The target is a LysR-family DNA-binding transcriptional regulator from Actinomycetes.

Target sequence: MNLRQLQYFVTVVEEGSFTRAAQRLYVAQPSLSKQLAALEKELGGPLLERLPRGVRLTPSGRAFLPDARATVLSAERARRSARMTHDLTGGELEIATLFSIAIGLLPDSIRALRTRHPGILVSLREYVHREQLEDDVRSGVSDIAIGPKPRTWDGPVTSLGWEEFVVLLPEGDPLLRTTGRVELSDLADRRWVLPDPSAGMAPLVVAACRDAGFVPQPAVRSAQVEALARFAACGLGPTLLPDNVIPGDLRHLVRRLRRPLARELAAYTRMTWSPVASAFLDELWDPRAAARPANAFVPG

Starting binder sequence: MEEVIQKLEFYLETMDNAVKELEQFLKWIRKNASLMPEKEAKEAVKRQVSLNIRRAEKILKFIEEELEKL

Predicted starting complex, target first:
């Protein structure tokens, strides 16, 4: 059993396809299959099943995956740590985060880090769901996670403040004639631009509408945060988005909720902050970050 | 006056949260230092404490700015 075999296995699982995994790894698909067959033979049985539409983990594969992933990531961390034995003159920072956070929170902090430490290469690993983000970081993925504050975490956690959601209204909506906060229930009869159920913020949006006494009826669904904003603006219905992802040219269509919808964001890591993660946290952390809004609805 | 008091209360809460983070880290490192080389564990403690010092300095700076509004 070797590190290449583990990397191949993990990549096939991530891609859901031998062909896409081989492309990502820059190897011939038969070579990838051969290495995985050798791994399976050594372990006494198949880890994967080929299906007409992809691959599936066997019970053994499901049991093996967490430690296989952790082993690959620990080897990458060891290589990274050996390169960073001194200071911040070079190196790499990998940030694990959600798509909406990468757009709304990180650009300015990454720019500030790069200005202070121009030799650091920054890469993002982006997730749809907070649970997968937390699971991967628990297994050793990335130097720092930026996401919703975990309910429980065995390692360092730093609060980054609270992120408020706002309503984006279509051009010409009568509620745009008021300048104050809006009641979410006043939008109950609208057709909505909603996140696709696969999107990590979809449960928050649905929960907020249920708290306001209605189930939102879709006009359009999308998994893409920026697409939700554009669909709403062009007249397809209202949507709920984090305030910090709203395009600048659409700010005039934003209304705040009378009962705020918010979530706490945090930075966290599995064991300890790496030197580059610590430097980044210095740029990201701001004691003026928004407090929890009074009487906010905070979905779980 | 009320806005200044509310901001000072917020900064005190932020300071309390930073102390709690350091306490959690010290519990964690006490349990887990044996899982890493001694030199790495010492550097991790130095980094975490240095982070908390810099946070306290930022908080104090903003507290001073709020007091100047009075």
């Amino acid at each position: 059993m070797n590190l290449r075999q583990l990397q191949y296995f993990v990549t096939v699982v991530e891609e859901g396809s031998f062909t896409r995994a081989a492309q990502r790894l820059y190897v011939a698909q038969p070579s990838l299959s051969k290495q995985l067959a050798a791994l399976e033979k050594e372990l006494g049985g198949p880890l994967l099943e080929r299906l007409p539409r992809g691959v599936r983990l066997t019970p053994s594969g499901r049991a093996f995956l967490p430690d296989a992933r952790a082993t690959v990531l620990s080897a990458e961390r060891a290589r990274r740590s050996a390169r960073m034995t001194h200071d911040l003159t070079g190196g790499e920072l990998e940030i694990a985060t959600l798509f909406s956070i990468a757009i709304g929170l990180l650009p300015d902090s990454i720019r500030a880090l790069r200005t202070r430490h121009p030799g650091i290469l920054v890469s993002l690993r982006e997730y749809v769901h907070r649970e997968q983000l937390e699971d991967d970081v628990r297994s050793g993925v990335s130097d720092i996670a930026i996401g919703p504050k975990p309910r429980t975490w065995d390692g360092p956690v730093t609060s980054l403040g609270w992120e408020e959601f706002v309503v984006l209204l279509p051009e010409g909506d009568p509620l745009l004639r008021t300048t104050g906060r809006v009641e979410l229930s006043d939008l109950a009869d609208r057709r909505w631009v909603l996140p696709d159920p696969s999107a990590g913020m979809a449960p928050l949006v649905v929960a907020a509408c249920r708290d306001a006494g209605f189930v939102p009826q879709p006009a359009v669904r999308s998994a893409q945060v920026e697409a939700l904003a554009r669909f709403a603006a062009c007249g397809l219905g209202p949507t709920l988005l984090p305030d910090n992802v709203i395009p600048g040219d659409l700010r005039h269509l934003v209304r705040r909720l009378r009962r705020p919808l918010a979530r706490e964001l945090a930075a966290y890591t599995r064991m300890t902050w790496s030197p580059v993660a610590s430097a980044f946290l210095d740029e990201l952390w701001d004691p003026r970050a928004a407090a929890r809004p009074a009487n906010a609805f905070v979905p779980g | 006056m009320e806005e200044v008091i509310q901001k000072l209360e917020f900064y005190l809460e932020t300071m309390d949260n930073a102390v709690k983070e350091l306490e959690q880290f010290l519990k964690w490192i006490r349990k887990n230092a044996s899982l890493m080389p001694e030199k790495e564990a010492k550097e991790a403690v130095k980094r975490q404490v240095s982070l908390n010092i810099r946070r306290a300095e930022k908080i104090l700076k903003f507290i001073e700015e709020e007091l100047e509004k009075l």

All structures and binding effects described here are computed; none come from measurements.

Problem: What is the verdict on the substitutions N17K and A18V, both in the binder's first helix?

Solution: Predicted to be beneficial. Neither original residue has a steady contact with the target, and Lys17 makes none in this variant. Val18, however, reaches the target's Trp285, and the binder's Phe25 now rests against target Pro156. Valine's extra methyl groups plausibly cover more of the tryptophan ring, though the two substitutions are not tested separately. Both are carried forward.

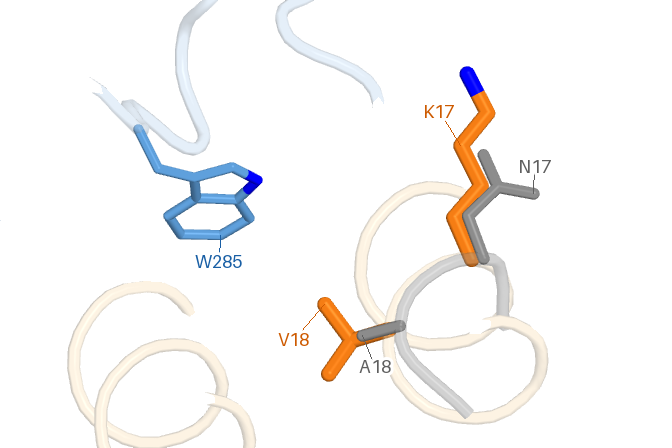
N17K and A18V beside Trp285, with old side chains in gray, new ones in orange and target residues in blue. Dashes in these pictures mark polar contacts in a single prediction; the text goes by what most predictions agree on, which may be fewer bonds.

Problem: Would you expect L35K and R55Q to loosen this binder's hold on the target?

Solution: No, the modelled hold tightens. Position 35 makes no steady target contact as leucine or lysine. In the second helix, Arg55 hydrogen-bonds to the target's Thr158 and lies against Trp285; Gln55 keeps only the tryptophan contact here. Elsewhere, binder Arg54 gains a hydrogen bond to target Ser278. A neutral side chain may sit more comfortably at 55, but the contacts do not clearly explain the gain. This variant becomes the best design so far.

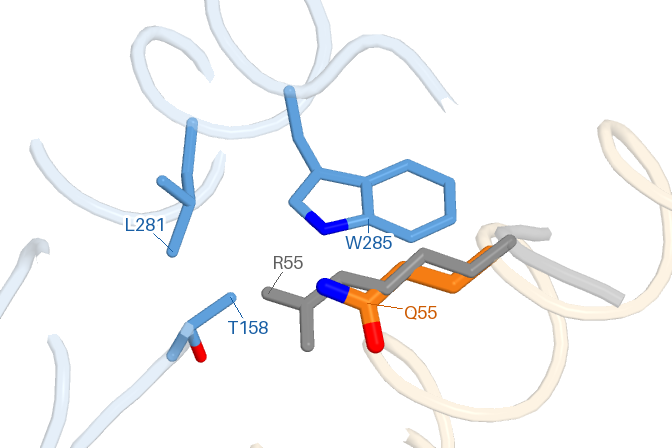
R55Q with the target's Thr158, Leu281 and Trp285.

Problem: Do F25L and Q55T reduce the binder's affinity for the target?

Solution: Yes, predicted affinity falls sharply. In the best design so far, Phe25 touches the target's Pro156 and Gln55 touches Trp285. The variant has no reliably placed binding arrangement, so its contacts cannot be read. Both replacements are smaller and might leave gaps on either helix, but neither can be singled out. Both are dropped.

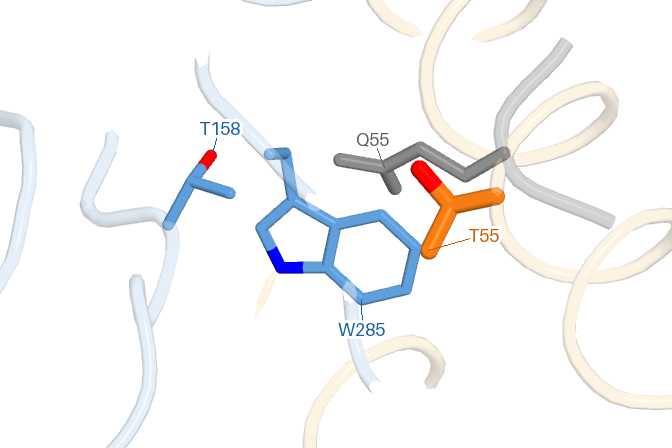
Q55T with the target's Thr158 and Trp285.

Problem: How is binding affected by V18I and F62E?

Solution: It isn't, really, according to the prediction. Ile18 meets the target's Trp285 as valine does, and Glu62, late in the second helix, lies along target Pro287 and Arg288 as phenylalanine does. A few neighboring contacts with Pro287 and Trp285 slip. Glutamate's charge may suit the nearby arginine enough to offset the missing ring, although no salt bridge appears. Neither substitution is kept.

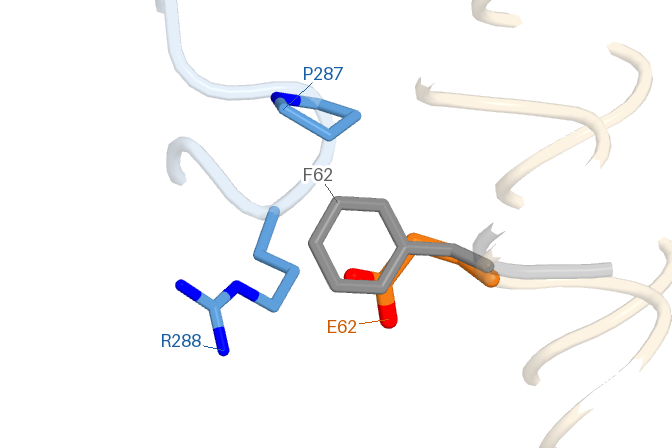
F62E with the target's Pro287 and Arg288.

Problem: What is the verdict on V18A and I59R?

Solution: Strongly detrimental to predicted binding. Returning to Ala18 gives up that position's contact with the target's Trp285. Arg59 still touches Trp285, as isoleucine does, and also reaches Pro287, but the binder's Thr14 loses hold of both. The likely trouble is thinner hydrophobic cover on the tryptophan, a charge brought up against it, or both. The variant is discarded.

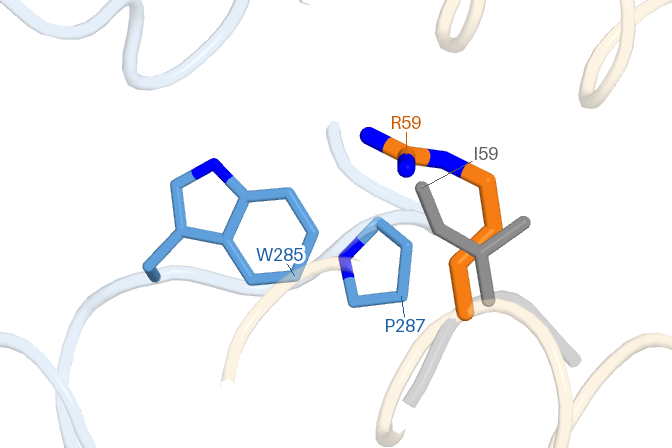
I59R with the target's Trp285 and Pro287.

Problem: Would you expect R47A, in the second helix, to loosen the binder's hold?

Solution: No, it is predicted to tighten it. Arg47 hydrogen-bonds to the backbone of the target's Trp273 and touches Pro275, whereas Ala47 nestles directly against Trp273. On the binder, Glu21 gains a hydrogen bond to target Thr158, Trp28 reaches Pro156 and Met36 reaches Met271, while Arg54 loses its bond to Ser278. Removing a long side chain seems to let the binder settle more snugly. R47A joins the best design so far.

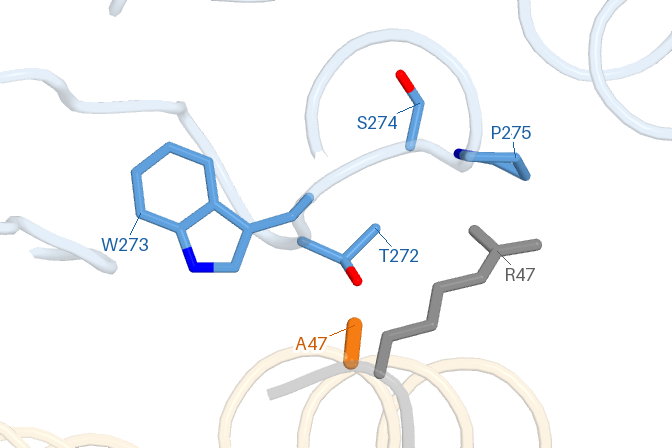
R47A with the target's Thr272, Trp273, Ser274 and Pro275.

Problem: Do T14V and E57K reduce the binder's affinity?

Solution: No, computed affinity seems steady. Val14, in the first helix, has much the same shape as threonine and touches the same target residues, Trp285 and Pro287. Position 57 has no steady target contact with either charge, which may be why the reversal goes unnoticed. Neither substitution is retained.

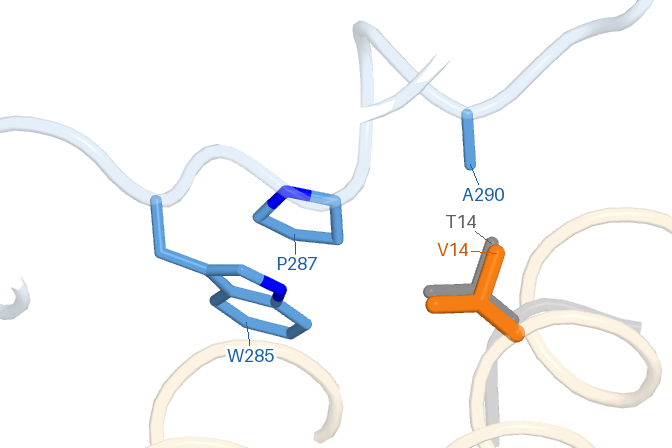
T14V with the target's Trp285, Pro287 and Ala290.

Problem: How is binding affected by K17Y?

Solution: Negatively, in the prediction. In the best design so far, Lys17 has come to form a salt bridge with the target's Glu264. Tyr17 only grazes that glutamate and has no positive charge to offer it. Since this is the only substitution, the lost charge pair is the likely cause. Lysine stays.

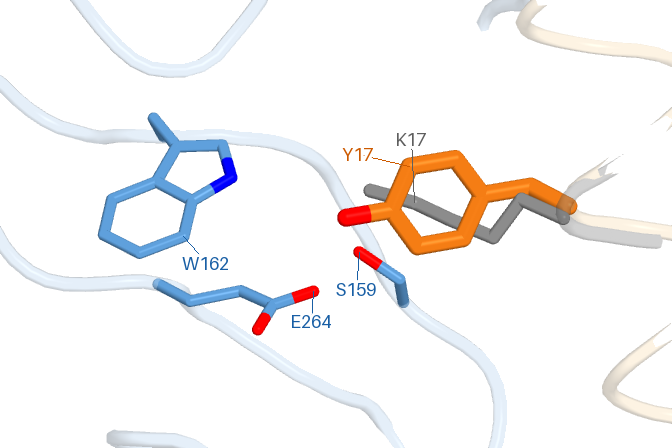
K17Y with the target's Ser159, Trp162 and Glu264.

Problem: What is the verdict on F10Y combined with T14V?

Solution: Neutral for predicted binding. Tyr10, early in the first helix, preserves phenylalanine's contacts with the target's Arg288 and Ala291 and adds a hydrogen bond to the backbone of Ala289. Val14 again sits against Trp285 and Pro287. The added bond brings no evident benefit, and the pair is set aside.

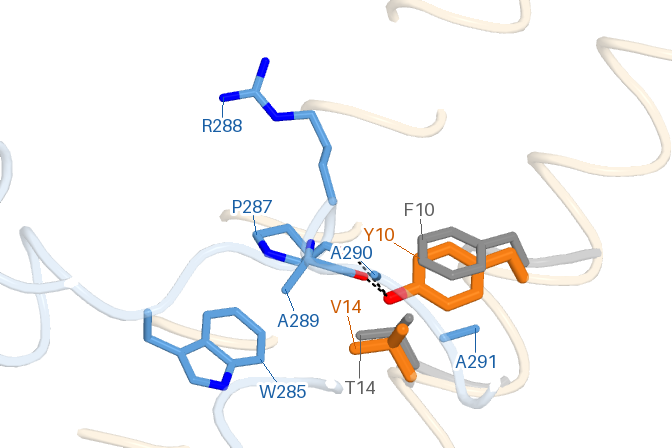
F10Y and T14V with the target's Trp285 and the stretch from Pro287 to Ala291.

Problem: Would you expect T14N and R54Y to loosen the binder's hold?

Solution: Yes, the modelled hold loosens. Asn14 trades threonine's packing against the target's Trp285 and Pro287 for a hydrogen bond to the Pro287 backbone. Tyr54 still touches target Asp282 and bonds to its backbone, but arginine's salt bridge is gone. The new hydrogen bonds apparently fail to repay the lost packing and charge pairing, though the cost cannot be divided between the positions. Both substitutions are left behind.

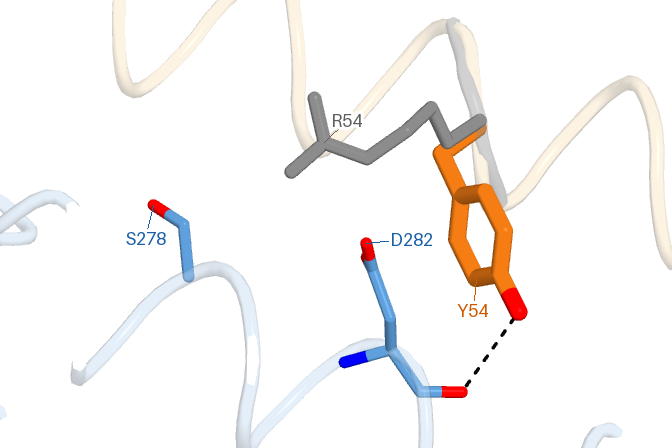
R54Y with the target's Ser278 and Asp282.

Problem: Does F10Y alone reduce the binder's affinity?

Solution: No, predicted affinity is about the same. The ring again lies on the target's Arg288 and Ala291, and the hydroxyl's bond to the Ala289 backbone returns. Such a bond may only replace ones that the same groups would make with water. Phe10 remains.

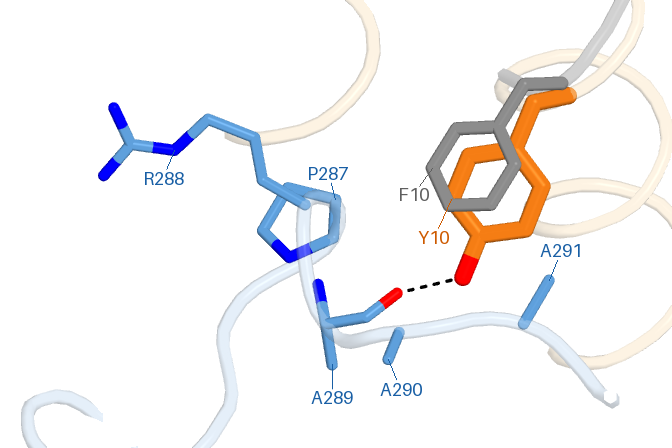
F10Y with the target loop from Pro287 to Ala291.

Problem: How is binding affected by E21L and Q48E?

Solution: Very negatively, by computation. Glu21, in the first helix, hydrogen-bonds to the target's Thr158 and the backbone of Ser159; Leu21 touches both but can bond to neither. Glu48, in the second helix, keeps glutamine's hydrogen bond to target Trp273 while adding a charge. The binder's Trp28 also loses its bonds to target Asp154 and its contact with Pro156. Leaving the target's polar strand without a partner is a plausible cause, but the new charge may contribute. The variant is not kept.

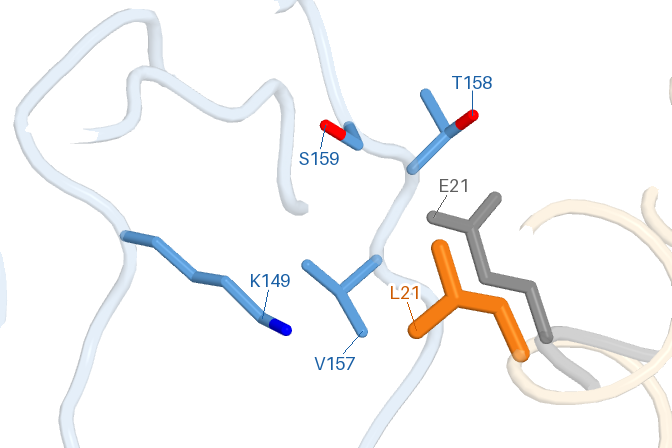
E21L with the target's Lys149, Val157, Thr158 and Ser159.

Problem: What is the verdict on T14V alone?

Solution: Predicted to be neutral. Valine preserves threonine's contacts with the target's Trp285 and Pro287, while binder Phe10 picks up a Pro287 contact that Tyr11 loses. Together with the asparagine variant, this suggests that a compact, branched shape matters more here than a hydroxyl. Thr14 stays.

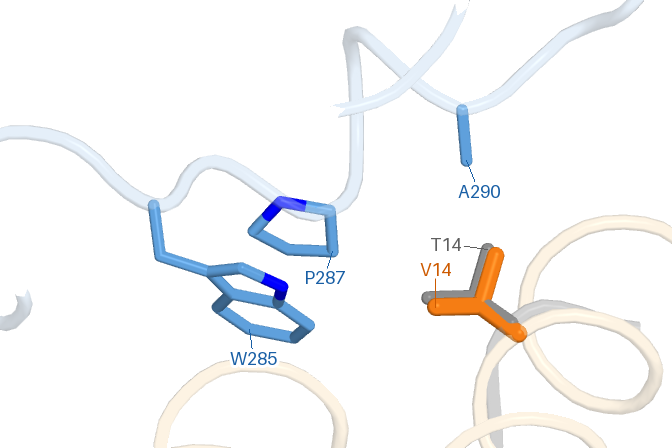
T14V with the target's Trp285, Pro287 and Ala290.

Problem: Would you expect A47Q and Q48N to loosen the binder's hold?

Solution: Yes, the predicted hold loosens greatly. Gln47 touches the target's Pro275 instead of Trp273, much as arginine does. The shorter Asn48 lies against target Thr272 and Trp273, with its hydrogen bond now going to the tryptophan's backbone. Binder Phe25 loses target Pro156, and Trp28 loses Gly155 and a bond to Asp154. Added bulk at 47, shorter reach at 48, or both may shift the binder's seating. Neither is adopted.

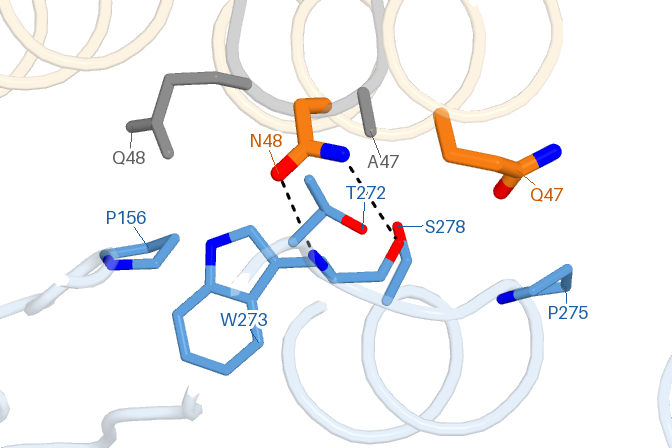
A47Q and Q48N with the target's Pro156, Thr272, Trp273, Pro275 and Ser278.

The best design overall carries N17K, A18V, L35K, R47A and R55Q. It is predicted to bind far better than the starting design, with a confidently modelled interface.

Final binder sequence: MEEVIQKLEFYLETMDKVVKELEQFLKWIRKNASKMPEKEAKEAVKAQVSLNIRQAEKILKFIEEELEKL

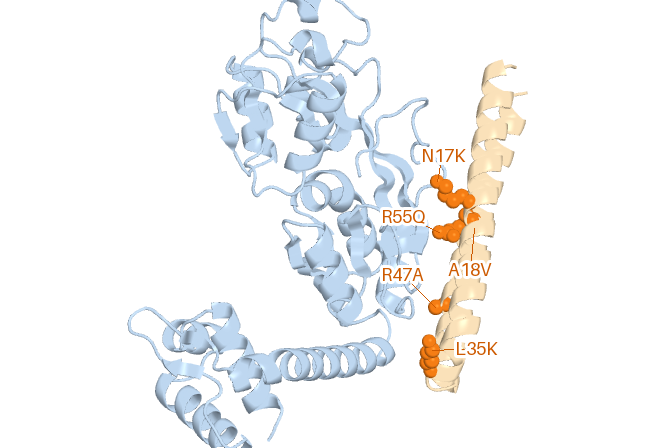
The whole final complex, with the target in pale blue, the binder in pale orange and side chains that differ from the start as orange spheres.

The predictions favor a binder that surrounds the target's Trp285 with uncharged side chains: threonine or valine at 14, valine or isoleucine at 18, isoleucine at 59, and Gln55, which in the final design also hydrogen-bonds to target Thr158. They favor positive charges at binder positions 17 and 54, facing the target's Glu264 and Asp282, and a hydrogen-bonding Glu21 beside Thr158 and Ser159. Next to target Trp273, they favor a small Ala47 alongside Gln48. The binder's Phe25 and Trp28 cover the target's Asp154 to Pro156 loop, while positions 10 and 62 tolerate some variation.

The predictions argue against breaking the salt bridges, stripping cover from Trp285, making position 21 hydrophobic or putting a long side chain at 47. Most of these warnings rest on paired substitutions; the cases for Lys17 and Ala47 rest on single ones. An extra hydrogen bond does not by itself promise better predicted binding.